# Side-chain replacements in a nanobody designed against a GYD domain protein

The target was a GYD domain-containing protein, or possibly one domain of it.

Target sequence: MLFITCVRVNPGKVEEARKFGDKILKAPPKGVKFLHVYHTLGRYDALWIYEAEDPKLIEEFLHQSRDVATTETWVALKREI

Its site combined a lysine-rich helical surface (Lys19, Phe20, Lys23, Ile24, Lys26), the loop from Ala27 to Val32, and a second helical stretch bearing Phe61 and Gln64. The binder was a 126-residue nanobody, numbered sequentially rather than by an antibody scheme.

Starting nanobody: QVQLVESGGGLVQPGGSLRLSCAASGSNDDIVFSGWYRQAPGKQRELVAHINFLGDTNYADSVKGRFTISRDNAKNTVYLQMNSLKPEDTAVYYCNESDGYSDENGDITGIEYQSWGQGTQVTVSS

Modelled complex:
Amino acid sequence: MLFITCVRVNPGKVEEARKFGDKILKAPPKGVKFLHVYHTLGRYDALWIYEAEDPKLIEEFLHQSRDVATTETWVALKREI
Amino acid sequence: QVQLVESGGGLVQPGGSLRLSCAASGSNDDIVFSGWYRQAPGKQRELVAHINFLGDTNYADSVKGRFTISRDNAKNTVYLQMNSLKPEDTAVYYCNESDGYSDENGDITGIEYQSWGQGTQVTVSS
Repeated sequence: MLFITCVRVNPGKVEEARKFGDKILKAPPKGVKFLHVYHTLGRYDALWIYEAEDPKLIEEFLHQSRDVATTETWVALKREI
Repeated sequence: QVQLVESGGGLVQPGGSLRLSCAASGSNDDIVFSGWYRQAPGKQRELVAHINFLGDTNYADSVKGRFTISRDNAKNTVYLQMNSLKPEDTAVYYCNESDGYSDENGDITGIEYQSWGQGTQVTVSS
């Protein structure tokens, strides 16, 4: 199952958000595979694209991120071209 | 500066239980893993269990099903519940916090920072 998380860093939390993201990449949640991670230059500050079999596998890191960032997360389906 | 203080060690009969506690005096944003190691006389220090900042756990094979690591974030404390204790569990148990990366075997590599407690003795003897 593919997930997309858009990130907006909370005011004054730039370094804390960077450190949190770095820790996620150092110790990925079990059953989660990060495919792409981008810094973005618009409404959002980052875009994370990853796979997991169950939304429960990502719940804890999304909940822990709320002190440093506001996130929106979608389940995504790859469209054939 | 983070300081780690272990407690809960002692003498127990085979088949008994103990709960170790590791209280941290502060938090380091770079800490990824918290865990317990043990060292018996004349042996090398070995991993017992670790828990990462997301709550994912890893256990040595010799303790799986008998020991449980957990964390209370409100108390900044990591616990090791040790059940069905055996004489071979006799050792000094050390609390550890570190950065680093998990490898495929659950071992922690690439450590740039870590802290150790002073150790607490566990003795399992009839």

All structures and effects on binding came from computation, not experiment. Each step altered the best design so far, called the reference, and every replacement was in the binder.

## Step 1: Asp29Lys/Leu54Ile

Asp29 (CDR1) made a backbone hydrogen bond to target Lys23, while Leu54 (CDR2) rested against target Ile24, Pro29 and Phe61. As a result of these replacements, predicted affinity was lost. No reliable pose emerged. Lysine may have been repelled by the basic helix, or isoleucine's branching may have fitted poorly.

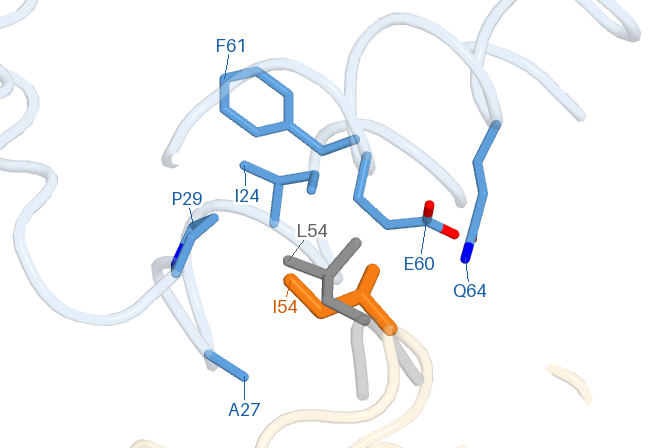
Leu54Ile near target Ile24, Pro29 and Phe61, with the old side chain gray, the new one orange and target residues blue. The close-ups each come from a single predicted structure, whose polar contacts are dashed; the discussion ignores those that don't recur across predictions.

## Step 2: Leu54Asp/Tyr101Val

Leu54 occupied that hydrophobic patch, and Tyr101 (CDR3) lay against target Lys26. With both replaced, expected affinity fell. The variant could not be placed confidently. Burying a carboxylate among nonpolar groups was a plausible cost.

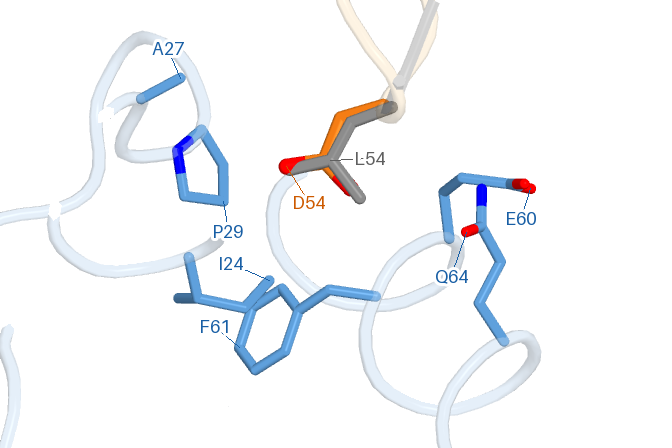
Leu54Asp, laid onto the reference pose, near target Ile24, Pro29 and Phe61.

## Step 3: Leu54Tyr/Asp56Trp

Close to Leu54 in CDR2, Asp56 touched target Lys30 and hydrogen-bonded to its backbone. With this pair included, the binder was predicted to underperform the reference. Its pose was uncertain, perhaps because two large rings crowded the target loop.

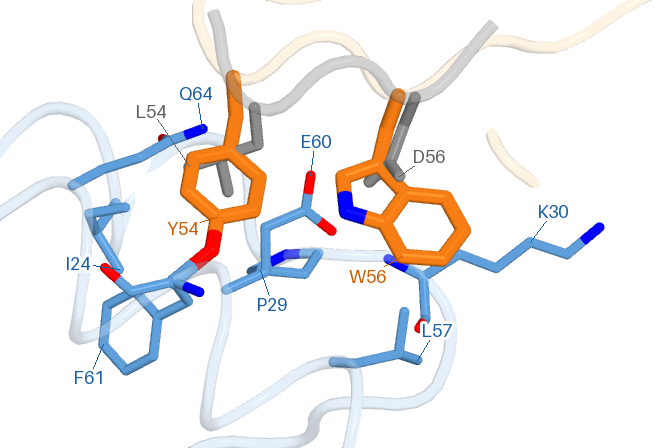
Leu54Tyr/Asp56Trp near target Ile24, Pro29, Lys30 and Phe61.

## Step 4: Phe33Leu/Leu54Tyr

Phe33 (CDR1) covered target Ala27, adjoining the patch under Leu54. In silico, affinity declined relative to the reference. No dependable complex was obtained. Tyr54 was shared with step 3, suggesting a poor fit, although losing the Phe33 ring could also have mattered.

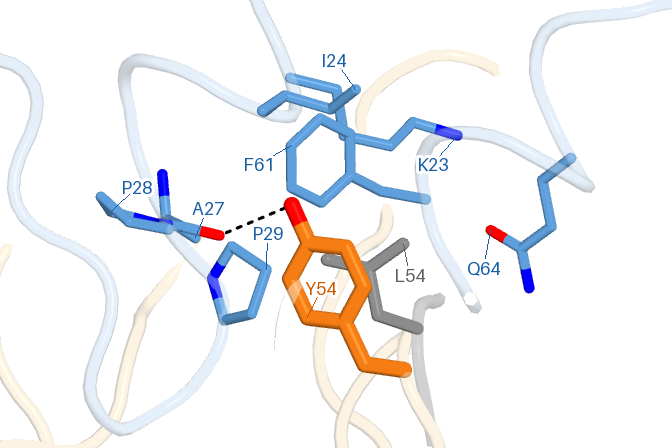
Leu54Tyr near target Ile24, Ala27, Pro29 and Phe61.

## Step 5: Leu54Ile/Asp56Asn/Ser102Ala

Leu54 and Asp56 met target Pro29 and Lys30, respectively, while Ser102 (CDR3) only grazed target Lys26. The replacements left the modelled hold looser. The binding geometry was unresolved. Though conservative, they altered shape at 54 and removed a negative charge beside a lysine, either of which might have been costly.

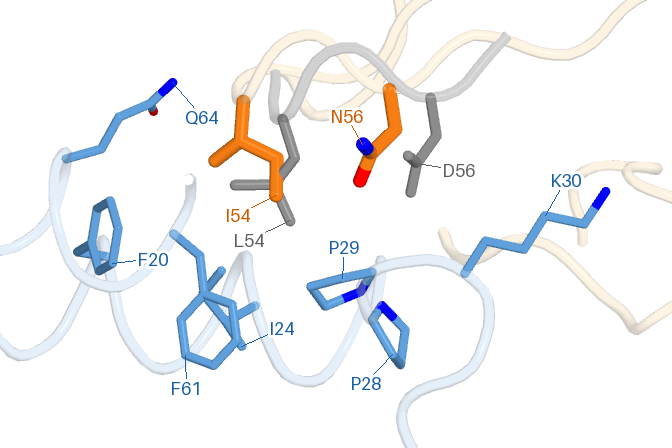
Leu54Ile/Asp56Asn near target Ile24, Pro29, Lys30 and Phe61.

## Step 6: Asp29Tyr/Tyr101Phe

Asp29 and Tyr101 contacted target Lys23 and Lys26, respectively. Following their replacement, the complex showed impaired predicted binding. No pose was trustworthy. Phenylalanine removed only a hydroxyl, making the bulky ring at 29 the likelier cause.

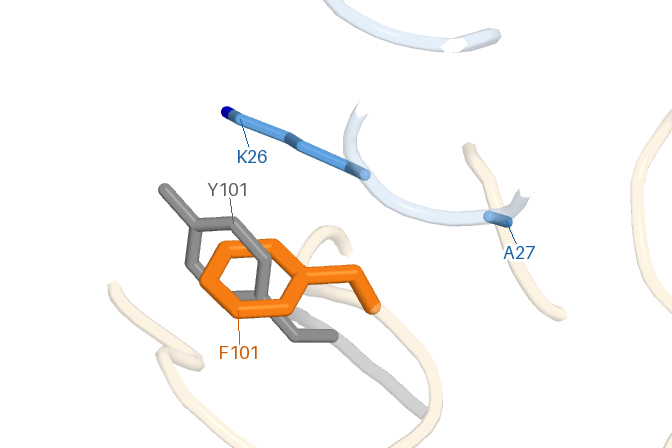
Tyr101Phe, laid onto the reference pose, near target Lys26 and Ala27.

## Step 7: Phe53Trp/Leu54Val

Phe53 (CDR2) lay across target Phe20, Lys23 and Ile24, with a backbone hydrogen bond to Gln64, and Leu54 extended this nonpolar contact. Computed affinity was lost as a result of the pair. The variant found no convincing pose. Enlarging one side chain while shortening its neighbor may have spoiled a close fit.

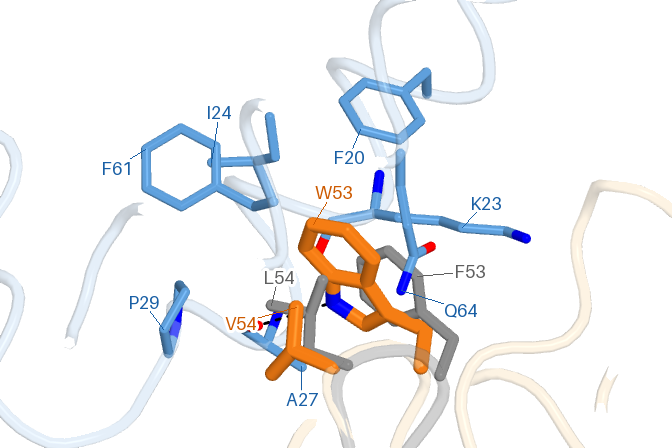
Phe53Trp/Leu54Val near target Phe20, Lys23, Ile24 and Phe61.

## Step 8: Thr57Asp/Tyr101Gln

Thr57 (CDR2) made a backbone hydrogen bond to target Lys30, and Tyr101 leaned on target Lys26. When the binder carried both replacements, expected affinity held steady, and the reference was kept. Asp57 retained the bond and added a salt bridge to Lys30, while Gln101 still touched Lys26. An exposed salt bridge may have been worth little, or been offset by losing the ring.

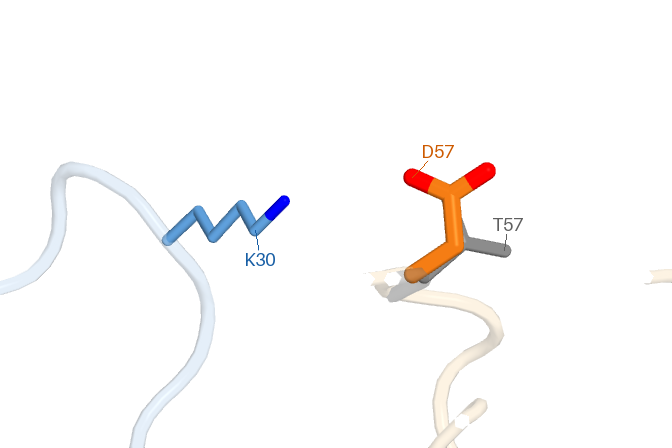
Thr57Asp beside target Lys30.

## Step 9: Asp29Asn/Tyr101Asp

The original residues again bordered target Lys23 and Lys26. With these replacements included, the binder was predicted to track the reference closely, and they were not retained. Asn29 and Asp101 preserved both contacts, and binder Asp99 gained a backbone hydrogen bond to Lys26. Asparagine's similar shape apparently sufficed at 29.

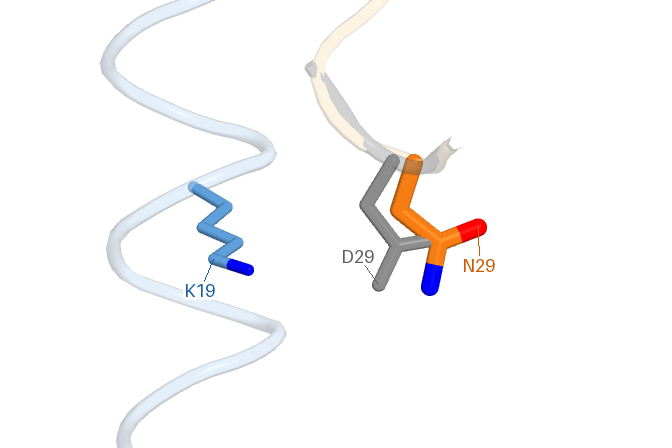
Asp29Asn beside target Lys19.

## Step 10: Leu54Phe/Gly100Pro/Tyr101Arg

Leu54 sat in the hydrophobic patch, while Gly100 (CDR3) brushed target Lys26 beside Tyr101. The variant's computed affinity declined. Its placement was unreliable. Extra bulk at 54, a stiffened CDR3 and a positive charge facing lysine were all possible causes.

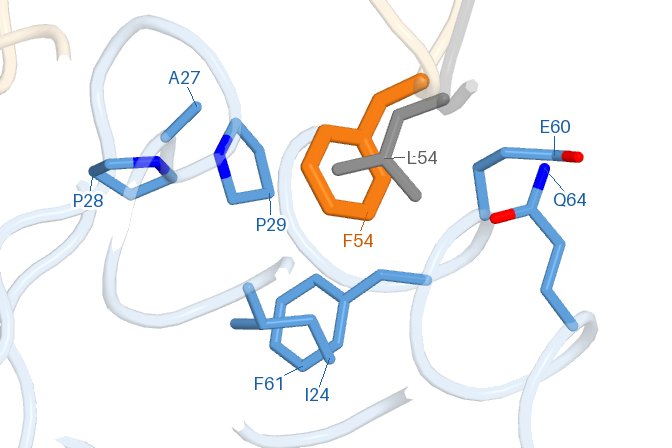
Leu54Phe near target Ile24, Pro29 and Phe61.

## Step 11: Asp29Asn/Thr57His/Tyr101Met

These positions contacted target Lys23, Lys30 and Lys26, respectively. The replacements left the predicted hold about as it was, so the reference stood. Each contact persisted, and binder Asp30 came to rest on target Lys19. A backbone-mediated bond at 57 probably explained the tolerance there, while 101 evidently needed no ring.

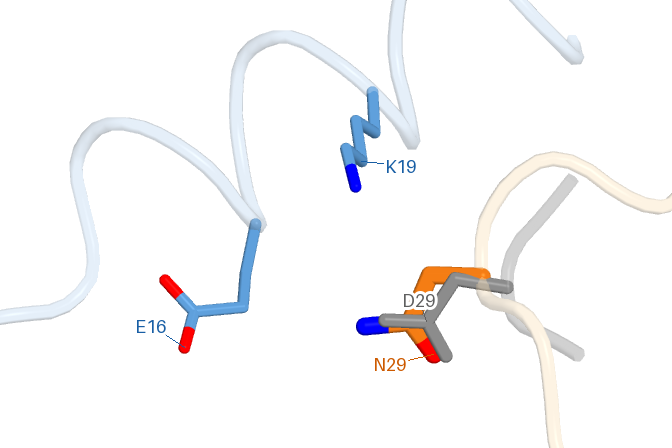
Asp29Asn near target Glu16 and Lys19.

## Step 12: Asp29Val/Ser102Leu

Asp29 hydrogen-bonded to target Lys23, and Ser102 lay at the fringe of target Lys26. Following the replacements, modelled binding was impaired. No credible pose remained. Both introduced nonpolar groups near lysines, and valine may also have distorted CDR1.

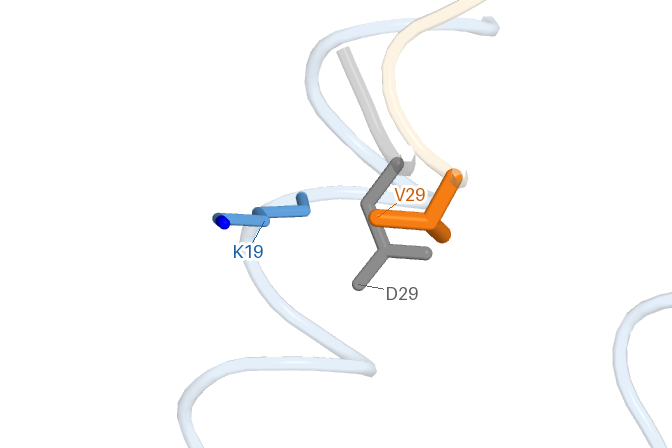
Asp29Val beside target Lys19.

## Step 13: Asp29Glu/Phe53Leu/Asp56Val

Asp29 and Phe53 engaged the target helix around Lys23, and Asp56 held the target loop at Lys30. Predicted affinity was lost as a result of the three replacements. The pose was indeterminate. Glutamate preserved the charge at 29, but its length, the missing ring at 53 or the missing carboxylate at 56 could have been responsible.

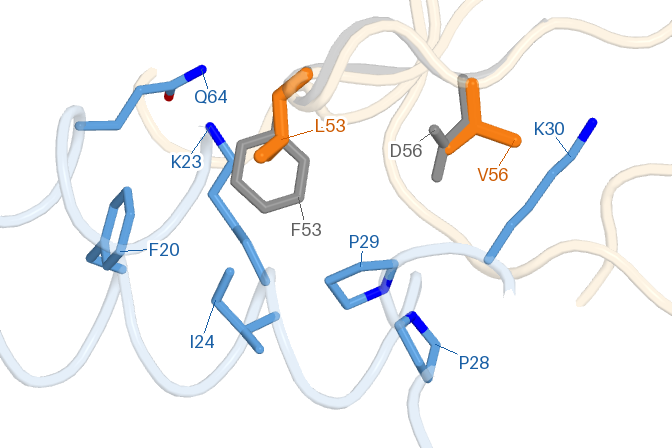
Phe53Leu/Asp56Val, laid onto the reference pose, near target Phe20, Ile24 and Lys30.

## Step 14: Gly110Asp/Ile111Leu

Neither CDR3 residue had a steady target contact. With both replaced, expected affinity rose, and the variant became the reference. The new side chains also stayed clear of the target, but binder Asp99 gained a salt bridge to target Lys26. The effect was presumably indirect, through loop conformation or added negative charge.

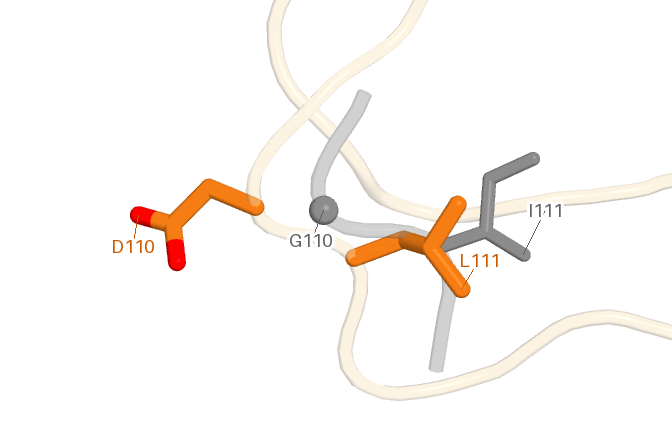
Gly110Asp/Ile111Leu, with no target residue close enough to be drawn.

## Step 15: Asp30Ala/Asp56Asn

In the new reference, Asp30 (CDR1) formed a salt bridge with target Lys19, and Asp56 touched target Lys30. With these replacements included, the binder was predicted to underperform it. No pose could be assigned with confidence. Both removed charges facing lysines, and the recurrence of Asn56 from step 5 cast suspicion on that position.

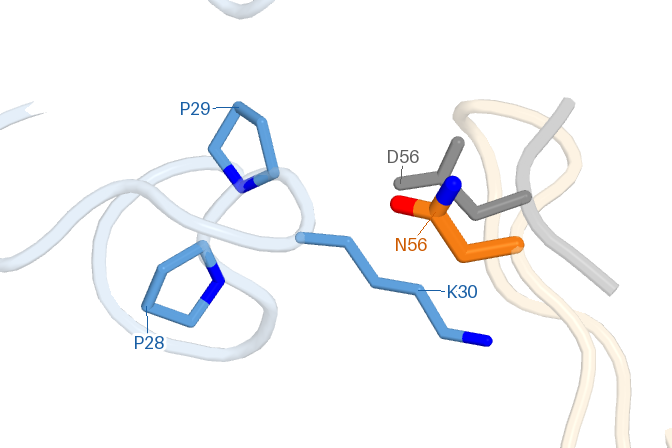
Asp56Asn near target Pro28, Pro29 and Lys30.

## Step 16: Ser98Ala/Tyr113Asp

These CDR3 residues had no persistent contact with the target. In silico, affinity improved greatly, and the variant became the reference. Neither new residue engaged the target steadily. Binder Val32 even lost contact with target Lys23 and Lys26, as did binder Asn52 with target Ala27. The contacts did not explain the gain, which may have reflected loop shape or overall charge.

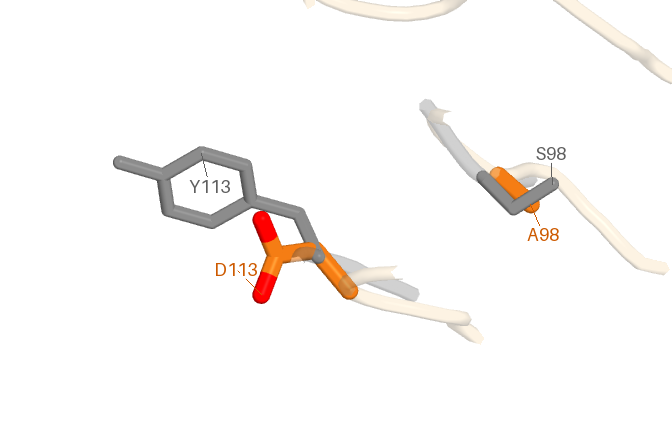
Ser98Ala/Tyr113Asp, with no target residue close enough to be drawn.

## Step 17: Asp30Tyr/Asn52Thr/Asp99Glu

Asp30 and Asp99 (CDR3) formed salt bridges with target Lys19 and Lys26, respectively, while Asn52 (CDR2) skimmed target Ala27. The replacements left the predicted hold tighter and were carried forward. Tyr30 lay against Lys19, whereas Thr52 and Glu99 made no steady contact. Binder Glu112 took over the Lys26 salt bridge, and binder Val32 settled on Lys23 and Ala27. A ring against lysine's aliphatic stem may have helped, though no replacement was tested alone.

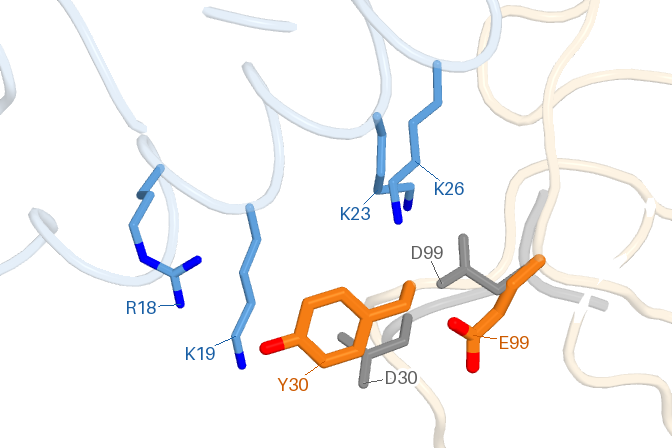
Asp30Tyr/Asp99Glu near target Lys19, Lys23 and Lys26.

## The resulting design

The best design carried Asp30Tyr/Asn52Thr/Ser98Ala/Asp99Glu/Gly110Asp/Ile111Leu/Tyr113Asp. It was predicted to bind far better than the start, with moderate confidence in its interface.

Final nanobody: QVQLVESGGGLVQPGGSLRLSCAASGSNDYIVFSGWYRQAPGKQRELVAHITFLGDTNYADSVKGRFTISRDNAKNTVYLQMNSLKPEDTAVYYCNEAEGYSDENGDITDLEDQSWGQGTQVTVSS

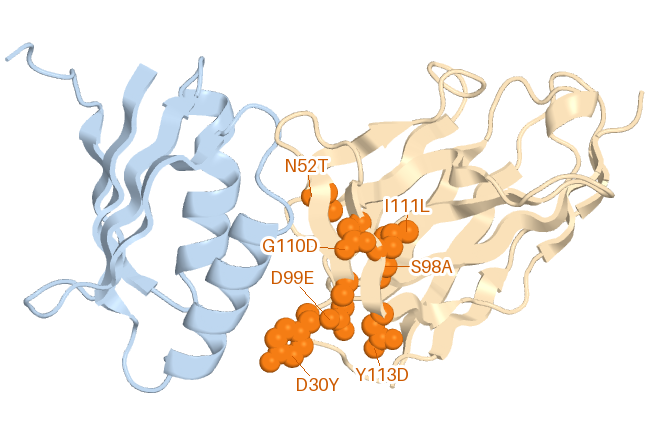
The final complex, with the target pale blue, the binder pale orange and the replaced side chains as orange spheres.

## What the predictions favored

The predictions favored a hydrophobic center of binder Phe53 and Leu54 on target Phe20, Ile24, Pro29 and Phe61, flanked by binder Val32 and Phe33 on target Ala27. Every variant altering 53 or 54 fared worse, although each carried other replacements too.

Around this center, they favored acidic or polar partners for the target's lysines. In the final model, binder Asp29 paired with Lys19, Glu112 paired with Lys26, and Asp56, Thr57 and Asn58 hydrogen-bonded to Lys30. Position 29 suited aspartate or asparagine, 56 suited aspartate, and 30 accepted a ring against Lys19. Positions 57 and 101 tolerated varied side chains without benefit.

Two of the gains came from CDR3 pairs outside the contact surface, each adding an aspartate. The predictions therefore supported exploring that loop while avoiding resized or charged side chains in the hydrophobic center, loss of Asp56, and new positive charges facing the lysines.